The target is a bacterial glutaredoxin family protein.

Target sequence: MTDKPYTKLTVYSSTWCGDCRVAKKFLEEHGVDYELIEIDKDPAAAELLEAKTGKRGIPYFVLDDERWVRAYIPKQGFDREGMAELLGVEDS

Starting Fv, numbered sequentially along each chain: VH: EVQLQESGPGLVKPSETLSLTCTVSGFSLLAASVSWVRQPPGKGLEWLGVMNPWDRASYNSVFKSRLTISKDNSKNQVSLKLSSVTAADTAVYYCARMYISSGKFNYWGQGTLVTVSS VL: DIVLTQSPDSLAVSLGERATINCRASESLYDKGYNRLHWFQQKPGQPPKLLIYRASNRASGIPDRFSGSGSRTDFTLTISSLQAEDVAVYYCHQALRPPYTFGGGTKVEIK

In silico complex, binder last:
């Protein structure tokens, strides 16, 4: 819980994405710093997301610019508990 | 849809290595802990070990000298190897996504019976 | 290792009556505000199914006749009005630290 196996978190999101709002709220309530990329405003970022993951599914978490993690479960939304375990935060 | 499925030989000879694969879908192994749990016929559940999102395994000390858990994130697979098996290793083997910190959400494979017999 | 001791080993209860299952941990499971004790149901030929997490929270889709209580070392699973579909083996499970052990199980039957 006190160990943090990463130093930088980037969140791939869009301004219209409900699951992404849930993800951002989750990160903020746990005091997790992150950089935000809105793919609806950044075509190059959308292309990179597709190149790395095979599609433009969001939210996506990128740890240390190299570990690309799908932060949602299809048809279920934001993977709250998976992200808590990955990021080493206690979730209620 | 979250799914886990165990596969591997159903029959293993004594002294050989039991080898199983858990193939997952609907979630990322980069964000999940996957445990191996077994159940000898008619008996209770035994936790064997876990592979965490950061590619590190922890093992039940009873099995530690014989047990290896590994994963291939690109293939969505978590593997189990148990060496030097005896009849006591006959069991149904499950892989499961368990949220160790929260205890929420519980996804199990259907299990695969491995029989150790000559 | 953390040992979980369930009692009783088996329990026969009339339909509609209360079933009570106990789990005692060899050390406290309380950590950072939560009891790291969970309850599973297992029916014949099926994998275990999560019922209760963190001692007292029902998992999604679990009927409210299932409840969990207790803290630290002493925990209880209660089925307030036993139904026919509740015939199963029930296991407690600790997620405090490896090895993440299970209790020995309690078989619940209809009297």
């Amino acid at each position: 819980m006190t160990d943090k196996p990463y130093t930088k978190l980037t969140v791939y999101s869009s301004t219209w994405c409900g699951d992404c709002r849930v993800a951002k709220k989750f990160l903020e309530e746990h005091g997790v710093d992150y950089e935000l990329i809105e793919i609806d405003k950044d075509p190059a970022a959308a292309e990179l997301l597709e190149a790395k993951t095979g599609k433009r599914g969001i939210p996506y978490f990128v740890l240390d610019d190299e570990r690309w993690v799908r932060a949602y479960i299809p048809k279920q939304g934001f993977d709250r508990e998976g992200m808590a375990e990955l990021l080493g935060v206690e979730d209620s | 849809e979250v799914q886990l499925q165990e596969s591997g030989p159903g029959l293993v000879k004594p002294s050989e290595t039991l080898s199983l694969t858990c193939t997952v879908s609907g979630f990322s192994l980069l964000a999940a802990s996957v445990s191996w749990v077994r159940q000898p016929p008619g008996k209770g559940l035994e936790w064997l070990g876990v592979m965490n999102p950061w590619d590190r395994a922890s093992y039940n000390s009873v099995f530690k000298s014989r047990l290896t858990i590994s994963k291939d994130n690109s293939k969505n697979q978590v593997s189990l190897k148990l060496s030097s098996v005896t009849a006591a290793d006959t069991a149904v083997y499950y892989c499961a996504r368990m949220y160790i910190s929260s205890g929420k959400f519980n996804y199990w494979g259907q299990g695969t019976l491995v029989t150790v017999s000559s | 290792d953390i040992v979980l001791t369930q009692s009783p080993d088996s329990l026969a209860v009339s339909l509609g009556e209360r079933a009570t299952i106990n789990c005692r941990a060899s050390e406290s499971l309380y950590d950072k505000g939560y009891n790291r004790l969970h309850w599973f149901q297992q029916k014949p030929g099926q994998p275990p199914k999560l019922l209760i997490y963190r001692a007292s929270n029902r998992a999604s889709g679990i009927p409210d006749r299932f409840s969990g209580s207790g803290s630290r070392t002493d925990f209880t699973l209660t089925i307030s009005s036993l139904q026919a579909e509740d015939v199963a083996v029930y296991y407690c499970h600790q997620a405090l630290r490896p090895p993440y052990t299970f209790g020995g199980g309690t078989k619940v039957e209809i009297k």

All structures and effects described here come from computer prediction, and none was confirmed by experiment.

The first mutant combined VH A31->N and VH F105->R. A31, in CDR-H1, lay lightly against target V69, D79, G82 and M83, while F105, in CDR-H3, had no consistent contact with the target. The pair was predicted to bind much worse. No reliable complex emerged, so neither a polar group at 31 nor a charge at 105 could be singled out.

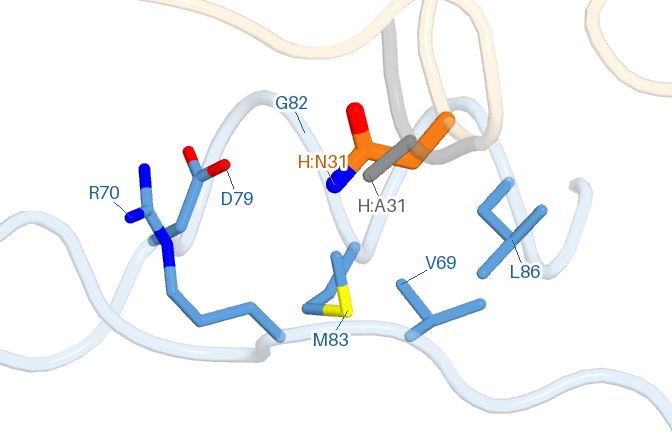
VH A31->N near target V69, D79, G82 and M83, with the old side chain gray, the new one orange and target residues blue. Only one of the repeated predictions is pictured each time, with dashes for its possible hydrogen bonds; the description keeps to bonds found in a majority of the models.

Next came VH S101->G with VL Y34->S. S101 hydrogen bonded to target E90, and Y34 rested against target S92. This mutant was predicted to bind worse. Neither smaller residue kept a contact, and although VL K32 now touched E90, the salt bridge from VL R54 to E90 disappeared, as did the contact of VH L30 with target V69. Trimming both side chains probably loosened the hold on the target's C-terminal tail.

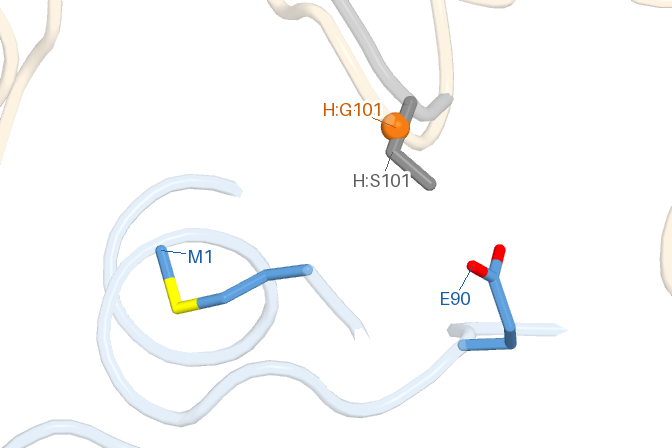
VH S101->G, shown with target M1 and E90.

VH W54->I was paired with VL R54->Y. The tryptophan, in CDR-H2, nestled among target P5, Y6, L63, R67 and L86 and hydrogen bonded to the L86 backbone. The arginine formed a salt bridge with target E90 and hydrogen bonds to the backbone of D91 and S92. Replacing both was predicted to impair binding severely, and the complex could not be modelled with confidence. Isoleucine lacks the indole's breadth and its NH, and tyrosine lacks a positive charge, so either loss might have been responsible.

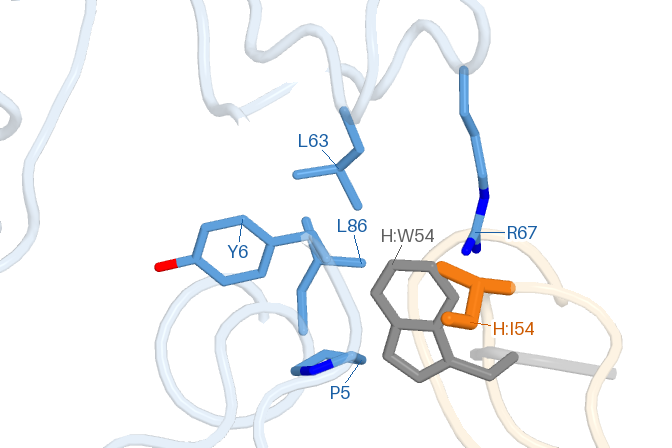
VH W54->I among target P5, Y6, L63, R67 and L86.

VH A32->F changed a CDR-H1 residue that made no regular contact with the target. The prediction was for much worse binding, with no dependable placement of the Fv. A position without contacts need not have spare room, and the ring may have crowded the neighboring loops or the target.

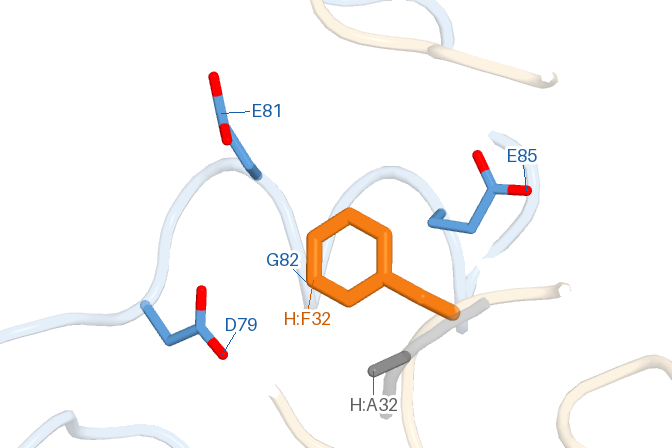
VH A32->F beside target D79, E81, G82 and E85.

VH A31->P altered the alanine that grazed target V69, D79, G82 and M83. It was predicted to bind far worse than the parent, and the binding geometry was left uncertain. Proline restricts the backbone and removes its NH, which may have distorted CDR-H1.

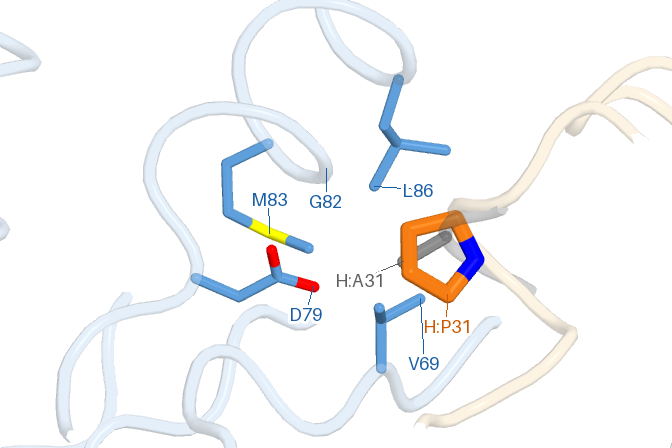
VH A31->P near target V69, D79, G82, M83 and L86.

In CDR-H3, VH I100->L swapped a residue that only brushed target E85. This mutation was predicted to improve binding, and the mutant became the parent. Leucine also just brushed E85. Elsewhere, VH A31 settled against target G82, while VH V2 lost target I73 and VH R97 lost its salt bridge to target D79. These contacts do not readily explain the gain, though moving the side-chain branch away from the backbone may have let the loop sit more comfortably.

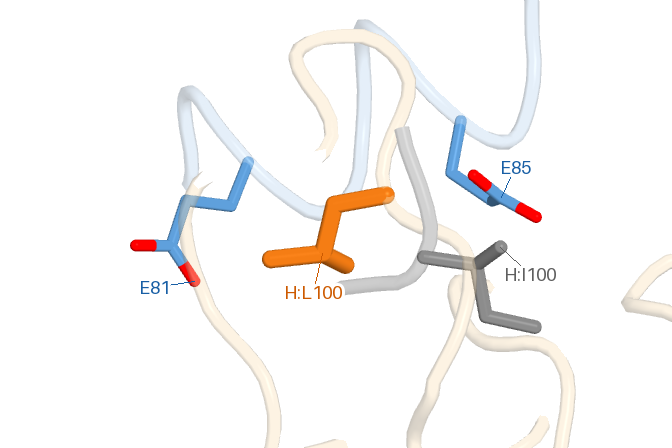
VH I100->L next to target E81 and E85.

On that parent, VH Y99->R was combined with VH S101->G. By then Y99 only skimmed target E85, and S101 had faint contacts with target A84, V89, E90 and D91. Predicted binding was much worse. R99 lay against E81, formed a salt bridge with it and hydrogen bonded to the V89 backbone, whereas G101 had no lasting contact. A new charge pair was evidently not enough. Losing the aromatic ring or making the loop more flexible could each have cost more than it provided.

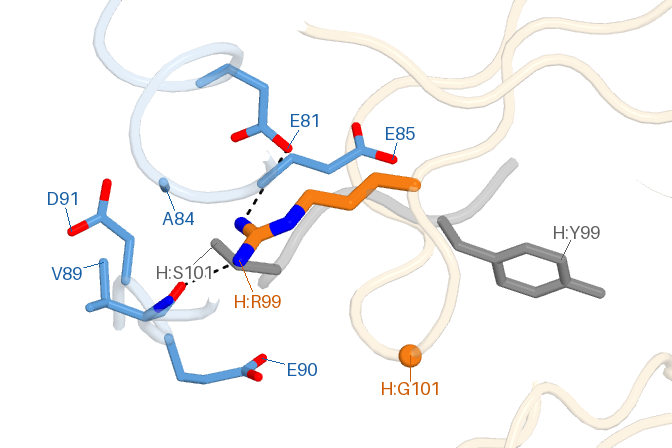
VH Y99->R and VH S101->G with target E81, A84, E85, V89, E90 and D91.

VH A31->V enlarged the alanine that now sat against target G82. The mutant was predicted to bind worse. Valine reached both G82 and M83, so the contacts alone did not account for the decline. Its branched side chain may have been an awkward fit against the target's helix in this parent.

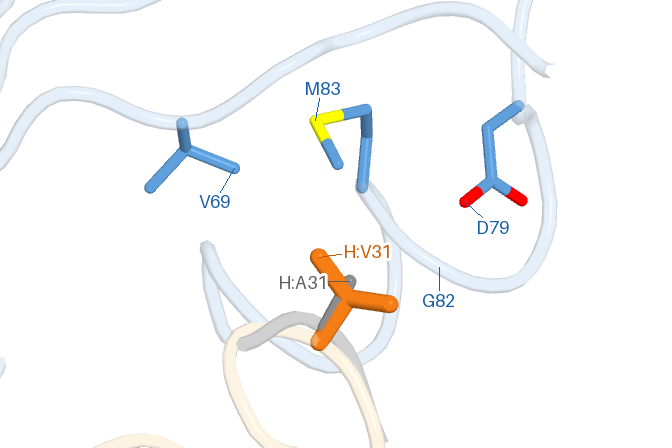
VH A31->V near target V69, D79, G82 and M83.

Another mutant carried VH D55->Q and VH Y99->N. D55 formed a salt bridge with target R67, and Y99 was in marginal contact with target E85. Together the mutations were predicted to impair binding greatly, and no trustworthy complex was obtained. Neutral glutamine cannot preserve the charge pair and asparagine offers much less surface than tyrosine, but their effects could not be separated.

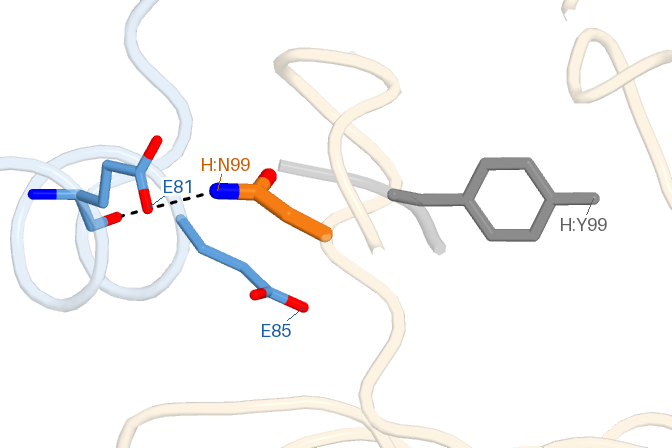
VH Y99->N beside target E81 and E85.

VL R54->N replaced the CDR-L2 arginine that was salt bridged to target E90. On its own, it was predicted to make binding much worse, leaving no convincing bound arrangement. As with the earlier tyrosine, the positive charge was gone, which suggests that the acidic tail needs a long, basic side chain here.

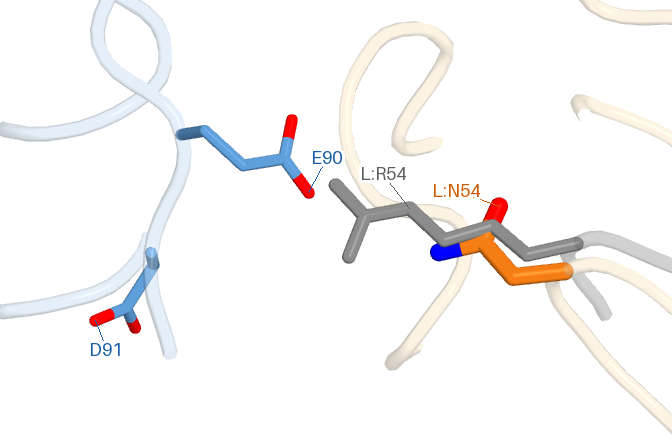
VL R54->N with target E90 and D91.

VH S101->L changed the serine that lightly touched target A84, V89, E90 and D91. Binding was predicted to be worse. Leucine lay against target G88, V89 and E90, and the backbones of both L101 and VH L100 hydrogen bonded to E85. However, VH A31 lost G82 and VH P53 lost E85. The larger side chain may have gained its contacts by shifting the other loops off the helix.

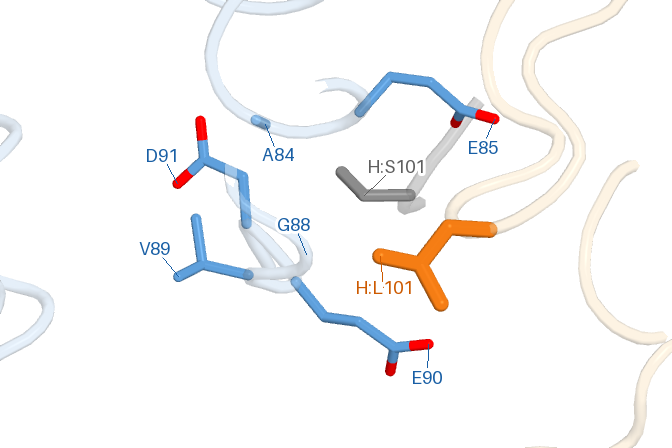
VH S101->L among target A84, E85, G88, V89, E90 and D91.

VH P53->V changed a CDR-H2 proline that leaned on target E85 and L86 and made a backbone hydrogen bond to target R67. The mutant was predicted to bind better and took over as the parent. Valine kept all of those interactions, while E85 gained hydrogen bonds from the VH L100 backbone and from VH S101. Releasing the proline's constraint while keeping a compact nonpolar side chain probably let the loops close more snugly around E85.

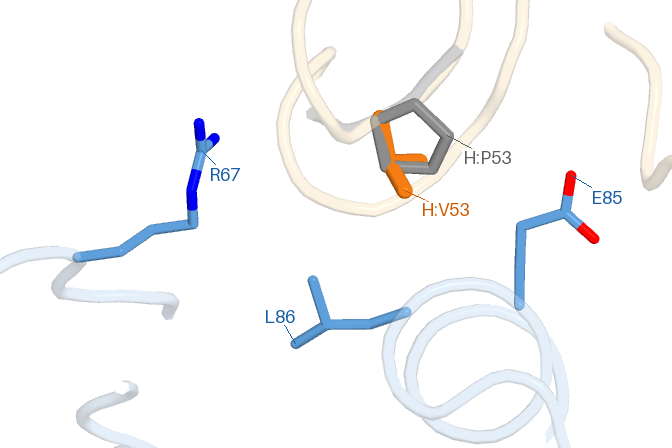
VH P53->V against target R67, E85 and L86.

VH L30->E put a charge on a leucine that rested on target V69. This was predicted to impair binding sharply. E30 made a backbone hydrogen bond to target R67 but no longer covered V69. CDR-H3 shifted too: S102 and F105 picked up target E81, while Y99 lost its contact with E85 and L100 and S101 lost their backbone hydrogen bonds to it. A carboxylate is a poor match for valine, and the mismatch may have displaced the Fv.

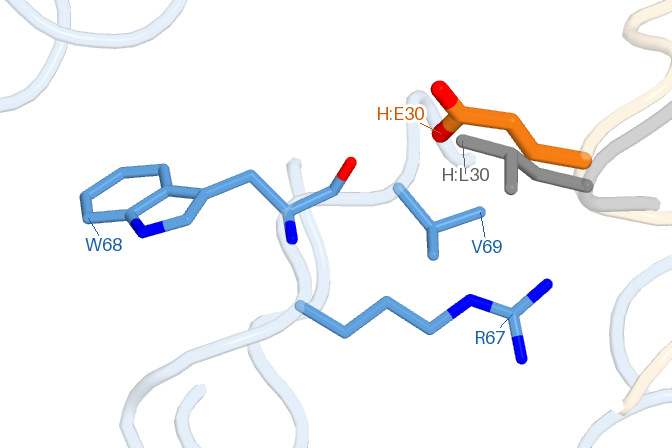
VH L30->E near target R67, W68 and V69.

VH A31->V was then tried with VL R36->K. A31 sat against target G82, and R36, in CDR-L1, formed a salt bridge with target E90. The combination was predicted to bind better, and it became the parent. V31 touched G82 and M83, and K36 kept the salt bridge. VL K32 also moved against E90, although VL D31 brought a like charge close to it and VH L30 lost V69. Since valine had been unfavorable earlier, the difference could lie in the lysine, in the V53 now present, or in how the changes worked together.

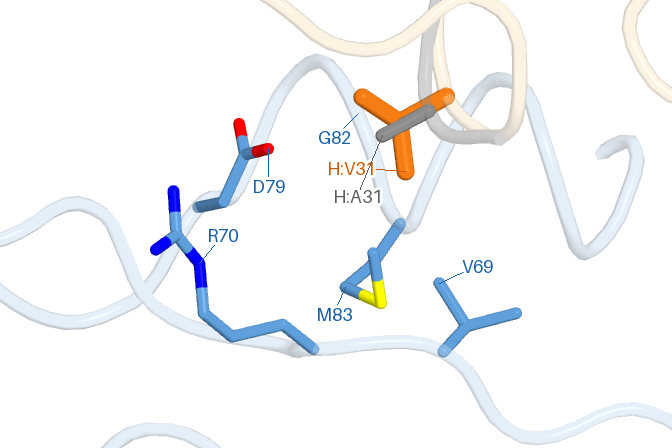
VH A31->V with target V69, R70, D79, G82 and M83.

VH A32->F was tested on this parent, where the alanine just reached target E85. It was predicted to bind much worse. The ring pressed against target E81 and G82, and VH F105 also touched E81. Meanwhile VH V53 lost its contact with E85, VH S101 lost a hydrogen bond to E85, and VH W54 lost its hydrogen bond to the L86 backbone. Both attempts with phenylalanine were consistent with too little room here, the ring probably wedging the helix away from the loops.

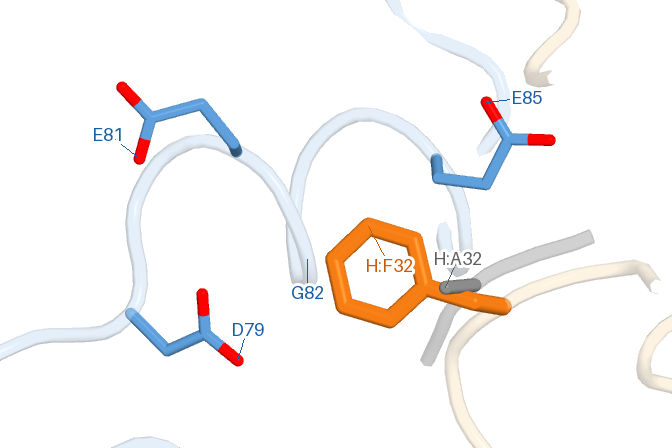
VH A32->F facing target D79, E81, G82 and E85.

The best design overall carried VH A31->V, VH P53->V, VH I100->L and VL R36->K. It was predicted to bind much better than the starting Fv, with a confidently modelled interface.

Final sequence: VH: EVQLQESGPGLVKPSETLSLTCTVSGFSLLVASVSWVRQPPGKGLEWLGVMNVWDRASYNSVFKSRLTISKDNSKNQVSLKLSSVTAADTAVYYCARMYLSSGKFNYWGQGTLVTVSS VL: DIVLTQSPDSLAVSLGERATINCRASESLYDKGYNKLHWFQQKPGQPPKLLIYRASNRASGIPDRFSGSGSRTDFTLTISSLQAEDVAVYYCHQALRPPYTFGGGTKVEIK

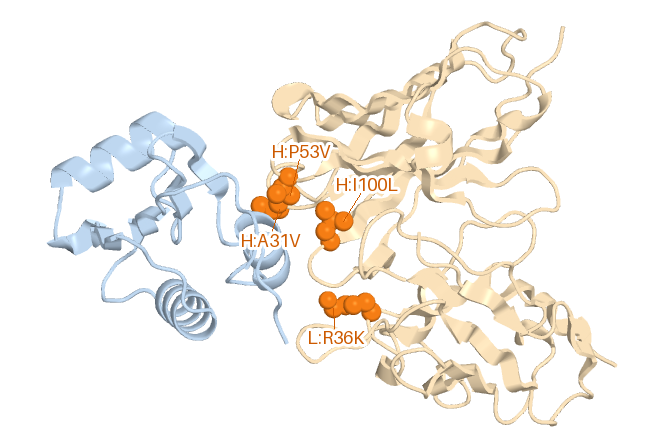
The final complex, with the target pale blue, the binder pale orange and the side chains that differ from the start as orange spheres.

For this target, the predictions favored a close fit around the helix from E81 to L86. Target E85 was central, taking hydrogen bonds from VH S33, VH S101 and the VH L100 backbone, with VH V53 and Y99 alongside, while VH K104 paired with E81. Beside the helix, the favored design kept a large aromatic, VH W54, in the patch formed by target P5, Y6, L63, R67 and L86, and an acid, VH D55, opposite R67. Those two residues and Y99 were changed only in double mutants, so their individual importance remains an inference. On the target's tail, the predictions favored positive charge near E90 and D91, with arginine at VL 54 and lysine at VL 36.

The mutations that were kept were modest ones, with valine at VH 53, leucine at VH 100 and, depending on its surroundings, valine at VH 31. The predictions argued against bulk at VH 32, leucine in place of the small polar VH S101, proline at VH 31, an acid at VH 30 and a neutral residue at VL 54. Extra contacts were a poor guide, especially when they came at the expense of the existing hold on the helix.